Designing a minibinder against aminodeoxychorismate synthase component 2

This site asks a helical binder to cover exposed aromatic and aliphatic side chains while also satisfying the amides, hydroxyls and backbone groups scattered among them. Burying the oily groups is generally favorable, but burying a polar group without a partner carries a cost.

The target is aminodeoxychorismate synthase component 2: MILLIDNYDSFTWNLYQYFCELGAQVEVRRNDEITLADIAAIAPRKIVISPGPCTPDESGISLDIIRHYSGTLPILGVCLGHQAIAQVFGARIIRAKQVMHGKTSPVTHTGQGVFRGLNNPLTVTRYHSLLIDPPSLPDCFEVTAWSETQEIMGIRHRQWDLEGVQFHPESILSEQGHELLNNFLHRADL

The starting binder has 87 residues and meets the target through its second and third helices: DEEIKELLIQFIKLKYYVLRIFNKKGLEKYEEKFNKQFESQYEIVREAKDKKKKKRYLKSMLDYFKRQFKVVLEENGGDDIDFIEFN

Structure prediction before any mutation:
Amino acid sequence: MILLIDNYDSFTWNLYQYFCELGAQVEVRRNDEITLADIAAIAPRKIVISPGPCTPDESGISLDIIRHYSGTLPILGVCLGHQAIAQVFGARIIRAKQVMHGKTSPVTHTGQGVFRGLNNPLTVTRYHSLLIDPPSLPDCFEVTAWSETQEIMGIRHRQWDLEGVQFHPESILSEQGHELLNNFLHRADL
Amino acid sequence: DEEIKELLIQFIKLKYYVLRIFNKKGLEKYEEKFNKQFESQYEIVREAKDKKKKKRYLKSMLDYFKRQFKVVLEENGGDDIDFIEFN
């Protein structure tokens, strides 16, 4: 069972749909309608942090979930969730030079983590005004994907199952979105 | 529930409009893709038993499809079209 934290984003439910189509059992809770005690009672196997507006500071319980469960449960962060993961570990979230209001673009990637077996470059959909500031990314993360202008598009913790993508794999316009999310559901560990 | 009914009507109208525009513009791969996703999302909505969750799904799906539709039009040579007329 996957716990999907909804950061009040219209894309959360398409993310839910994709996981359901992959055969996952998914529980969706808004970032201000659930506590850590509730999560312990739900006993999820994996956690997904959705896209959302604003900055990670406005993501409700999302930062606390990342702090509490990193290294204990697999976590995937999408867009805002990706930024929240980085921020918890000390990365700075900065304004993008070019705001993405809905655009497809290619990303190059390492073929690791959620990118295992995917086309390279991979066409993705981007809706974001914020980015991880590259010099501020802690050494415990590796960068797994980049835009054509070298913006960070994916990160993965070197030790823990803790990963994020800046783009929207749940967009119908993103290439191999189901395959990407399936790589989170079914890790080819070791 | 009257809000659920209204949202379902909007969902069906959005589906019909989007698919018609893709057909008129010869965007067959997008027409097929969007139709399949509309059908999948309708099934998720139909199976949802919690009215609060169902309303959240429908509002989210309407916004999602409008946004994806806009991207396709802008990237496939579409000008600002009468997206407003949809409502």

All structures and outcomes here are computed, and none rests on a measurement. Every mutation is in the binder, and each trial is made from and compared with the incumbent, the best design so far.

Trial 1. M61T changes a helix 3 methionine that has no steady contact with the target. Predicted affinity is essentially unchanged, and the starting design remains the incumbent. Threonine finds no lasting partner either, which probably explains the indifference.

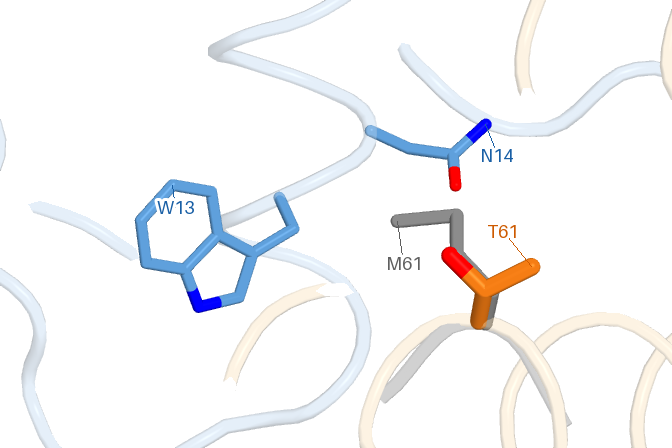
M61T near target Trp13 and Asn14, with the old side chain gray, the new one orange and target residues blue. In every panel, a dashed line is a polar contact in that particular model; only those that persist from model to model count as bonds in the text.

Trial 2. Y57K, Q68K and V72N all fall in helix 3. Tyr57 rests against target Trp13, Gln68 hydrogen-bonds to target Tyr127 and Ser171, and Val72 touches target Leu173. The variant is a far poorer predicted binder and is dropped. It has no reliable modelled placement on the target. Lost hydrophobic cover and a lysine among the partners of Gln68 are both plausible causes.

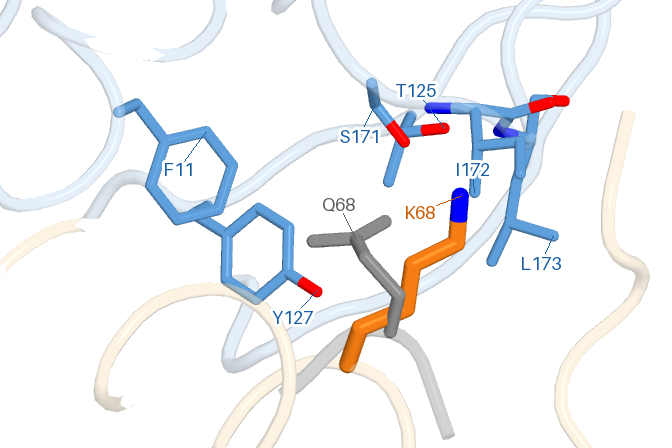
Q68K, overlaid on the incumbent's pose, with target Tyr127, Ser171 and Ile172.

Trial 3. Y30H, F34Y and Y64F alter three aromatics. Tyr30 and Phe34, in helix 2, cover target Leu173 and Ile172 respectively. Tyr64, in helix 3, lies against target Phe11 and hydrogen-bonds to target Asn14 and the backbone of Glu170 and Ile172. Predicted affinity decreases sharply, so the incumbent stays. The bound arrangement becomes uncertain. More polar rings may suit the target's aliphatic pair badly, but no mutation can be singled out.

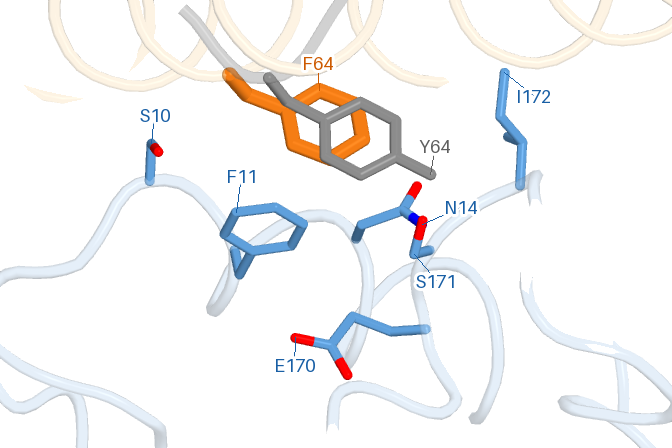
Y64F with target Phe11, Asn14, Glu170 and Ile172.

Trial 4. F34V, S40E and Q41N lie along helix 2. Phe34 touches target Ile172, Ser40 hydrogen-bonds to target Glu21, and Gln41 to target Asn14 and Gln17. The set is predicted to diminish binding greatly and is discarded. No dependable complex emerges. A glutamate at 40 could repel target Glu21, and valine offers less cover than phenylalanine.

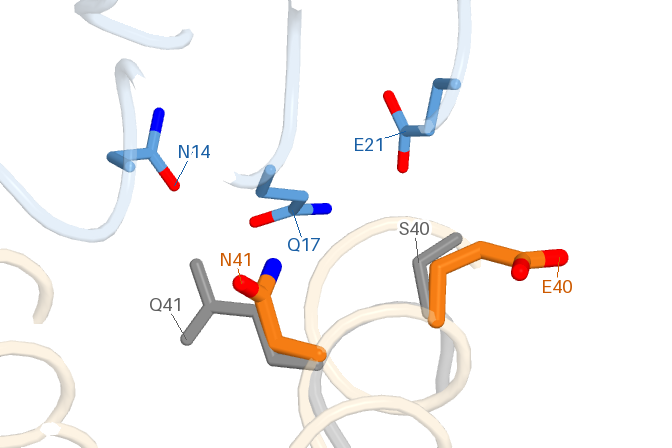
Q41N and S40E, overlaid on the incumbent's pose, with target Asn14, Gln17 and Glu21.

Trial 5. S40I and K53P replace the serine bonded to target Glu21 and a helix 3 lysine lying against target Trp13. The result is a much poorer predicted binder and is not kept. Its position on the target is unresolved. Isoleucine cannot hydrogen-bond to a carboxylate and proline tends to break helices, so either could be responsible.

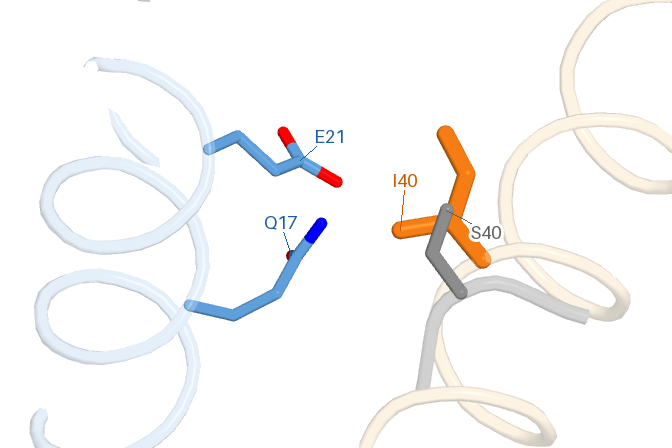
S40I with target Gln17 and Glu21.

Trial 6. Q37D changes a helix 2 glutamine that hydrogen-bonds to target Asn14 and touches target Ile172. Predicted affinity decreases steeply, and Gln37 is retained. Aspartate still touches Ile172 but bonds to target Gln17 instead, while binder Lys33 loses a hydrogen bond and binder Lys52 a salt bridge. Those two losses also occur harmlessly in trial 1, so the likelier problem is a short, charged side chain beside a hydrophobic residue.

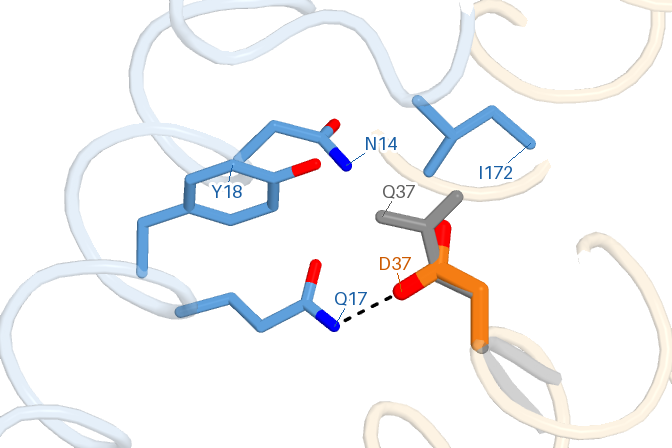
Q37D with target Asn14, Gln17, Tyr18 and Ile172.

Trial 7. Y57F, Q68R and E75V span helix 3. Tyr57 touches target Trp13, Gln68 bonds to target Tyr127 and Ser171, and Glu75 bonds to target Thr104, including its backbone. Together they are predicted to diminish binding severely, and none is carried forward. The modelled docking is unreliable. As in trial 2, a positive charge at 68 is a suspect, though valine also gives up the bonds to Thr104.

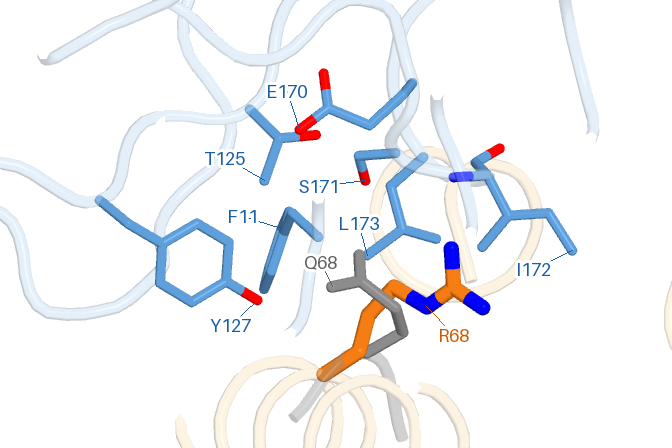
Q68R, overlaid on the incumbent's pose, with target Tyr127, Ser171 and Ile172.

Trial 8. Q41S and Y64M replace the glutamine bonded to target Asn14 and Gln17 and the tyrosine set among target Phe11, Asn14 and Ser171. This variant is a better predicted binder and becomes the incumbent. Ser41 keeps a bond to Gln17, and Met64 nestles against target Ser10, Phe11 and Asn14. Binder Arg67 gains a salt bridge to target Asp9, while binder Gln68 lets go of target Tyr127 and Ser171. A flexible methionine may fit better than a rigid ring, although the credit cannot be divided. The hydrogen bonds of Tyr64 appear dispensable here.

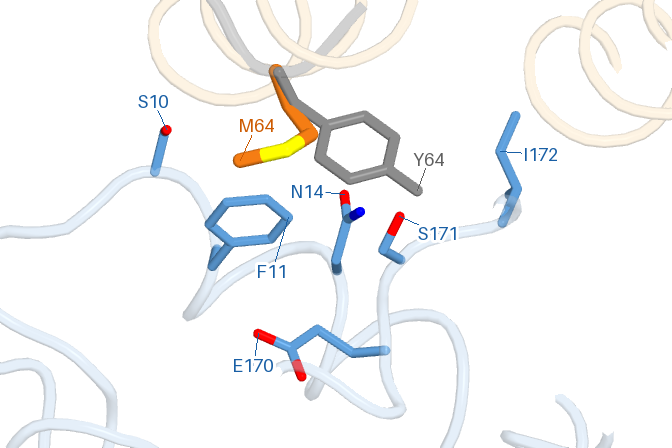
Y64M with target Ser10, Phe11 and Asn14.

Trial 9. Q37M removes a glutamine now bonded to target Gln17. R56Y removes a helix 3 arginine that lies against target Trp13 and the like-charged target Arg30, and forms a salt bridge with target Glu33. Predicted affinity decreases greatly, leaving the incumbent in place. Met37 keeps only the contact with target Ile172. Tyr56 retains Trp13 and Arg30 and bonds to target Asp6. The lost amide and salt bridge may outweigh any relief of charge repulsion.

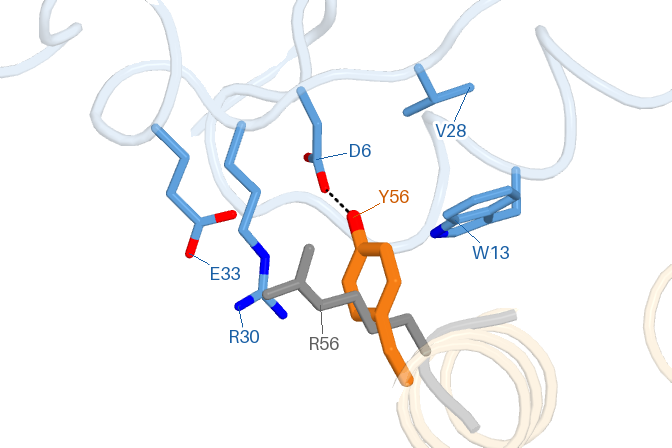
R56Y with target Asp6, Trp13, Arg30 and Glu33.

Trial 10. Q68E changes a glutamine that now touches target Ile172 and hydrogen-bonds to its backbone and to target Asn14. The mutation is predicted to boost binding and joins the incumbent. Glu68 keeps the backbone bond, restores those to target Tyr127 and Ser171, and contacts target Phe11 and Leu173. A carboxylate probably suits this cluster of hydrogen-bond donors, which is consistent with the results for the lysine and arginine variants.

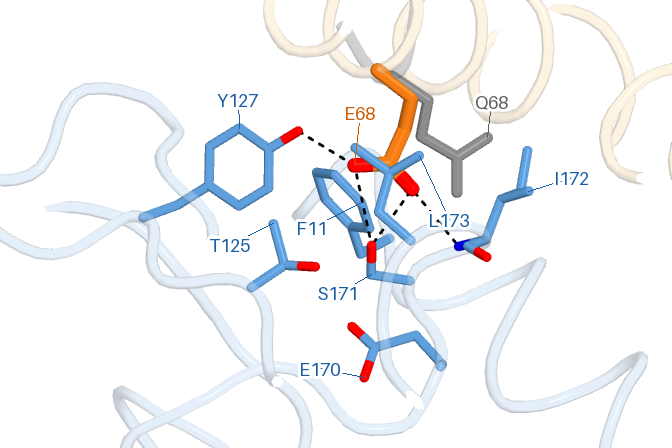
Q68E with target Phe11, Tyr127, Ser171, Ile172 and Leu173.

Trial 11. Y30F, E68F and E75Q alter the tyrosine on target Leu173, the glutamate bonded to target Tyr127 and Ser171, and the glutamate at target Thr104. The combination is a far poorer predicted binder and is set aside. Phe30 still touches Leu173 and Gln75 still bonds to Thr104. Phe68 lies against target Ile172 and Leu173 but makes no hydrogen bonds, so it is the likeliest cause, though untested alone.

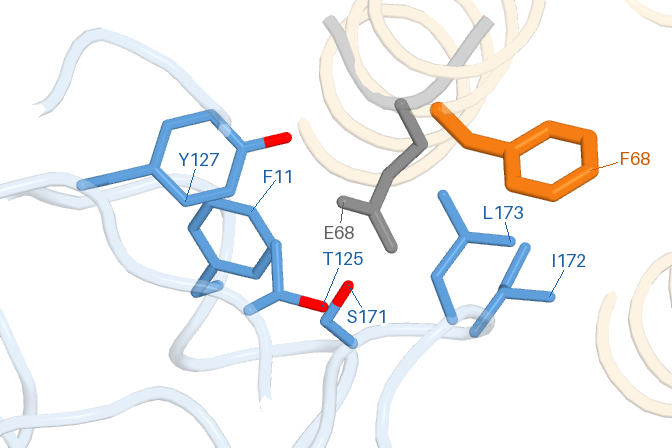
E68F with target Tyr127, Ser171, Ile172 and Leu173.

Trial 12. K33M and E75F replace a helix 2 lysine that only grazes target Ile172 and the glutamate bonded to target Thr104. Predicted affinity decreases, and the incumbent stands. Met33 settles against target Ile172 and Leu173, but Phe75 hardly reaches Thr104. The added hydrophobic contact seems not to repay the lost hydrogen bonds.

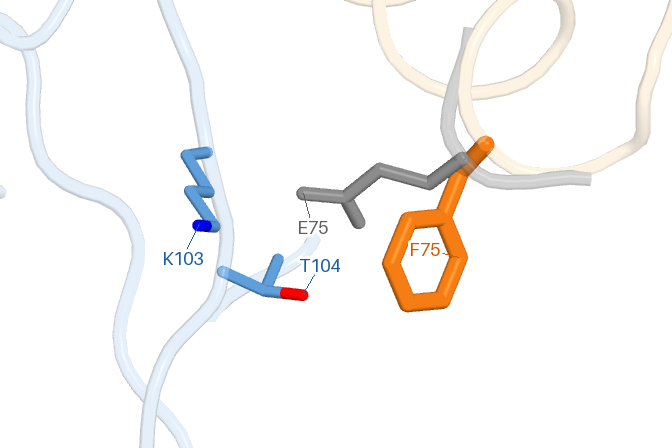
E75F with target Lys103 and Thr104.

Trial 13. K33L, Y57F and M61Q come together. Lys33 brushes target Ile172, Tyr57 touches target Trp13 and bonds to target Gln17, and Met61 now rests against target Trp13 and Asn14. Predicted affinity increases, and all three enter the incumbent. Leu33 remains peripheral, Phe57 contacts target Trp13 and Tyr16, and Gln61 hydrogen-bonds to Asn14 and Gln17. Binder Gln37 shifts its bonding to target Gln17 and Tyr18. The added amide pairing is a plausible source of the gain, but is not isolated. Phe57 is tolerated here, which points to the other mutations in trial 7.

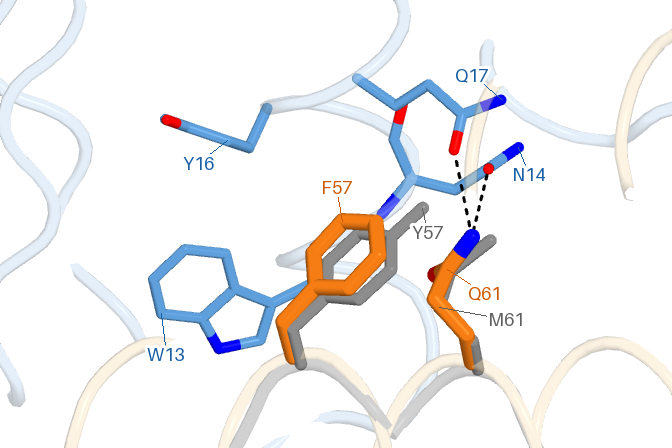
M61Q and Y57F with target Trp13, Asn14, Tyr16 and Gln17.

Trial 14. I44M, E74R and G78F change a helix 2 isoleucine touching target Gln17, along with a helix 3 glutamate and a loop glycine that have no steady target contact. Predicted affinity holds about level, and the incumbent is kept. Met44 extends to target Tyr16 and Cys20, Arg74 bonds to the backbone of target Gly102, and Phe78 finds no partner. Binder Gln37 trades its bonds to Gln17 and Tyr18 for target Asn14, so gains and losses may cancel.

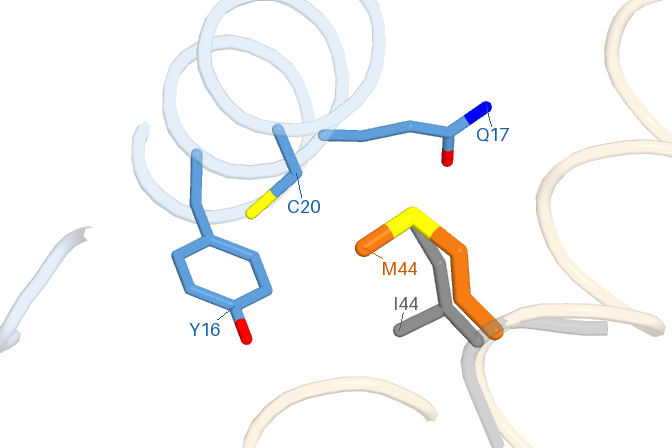
I44M with target Tyr16, Gln17 and Cys20.

Trial 15. I44M alone replaces the isoleucine against target Gln17. It is predicted to diminish binding and is not adopted. Met44 again reaches target Tyr16 and Cys20, but binder Gln37 loses its side-chain bonds to target Gln17 and Tyr18, and binder Phe34 leaves target Ile172. The longer side chain may disturb the seating of helix 2, a cost that the other mutations in trial 14 perhaps offset.

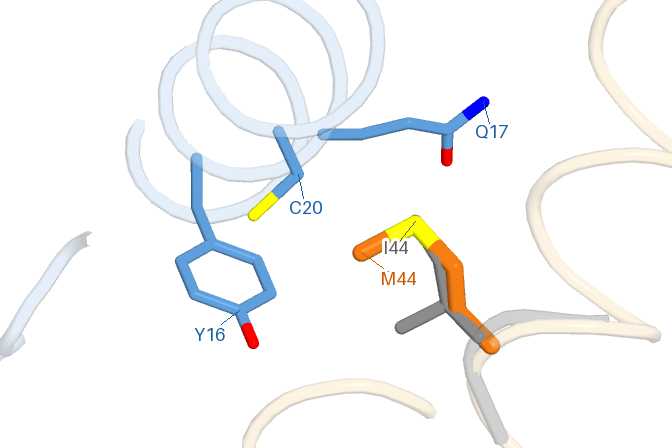
I44M on its own, with target Tyr16, Gln17 and Cys20.

The best design comes from trial 13 and carries K33L, Q41S, Y57F, M61Q, Y64M and Q68E. It is a far better predicted binder than the start, with a confidently modelled interface.

Its sequence is: DEEIKELLIQFIKLKYYVLRIFNKKGLEKYEELFNKQFESSYEIVREAKDKKKKKRFLKSQLDMFKREFKVVLEENGGDDIDFIEFN

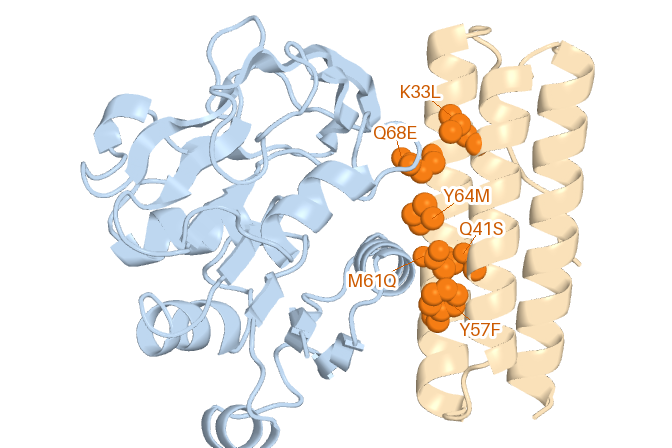
The final complex, with the target pale blue, the binder pale orange and side chains that differ from the start as orange spheres.

The predictions favor hydrophobic cover interleaved with matched polar groups. Binder Tyr30, Phe34, Phe65, Val71 and Val72 cover target Ile172 and Leu173, Met64 meets target Phe11, and Phe57 meets target Trp13 and Tyr16. The clearest single preferences are glutamate at binder position 68, facing target Tyr127, Ser171 and the Ile172 backbone, glutamine over aspartate at 37, and isoleucine over methionine at 44.

With evidence only from combined mutations, the predictions also favor binder Ser41 and Gln61 at target Gln17, Ser40 at target Glu21, Arg56 at target Glu33, and a hydrogen-bonding side chain at 75 for target Thor104's hydroxyl and backbone. They argue against positive or aromatic residues at 68, proline within helix 3, and extra hydrophobic contact bought at the expense of the polar network around target Gln17.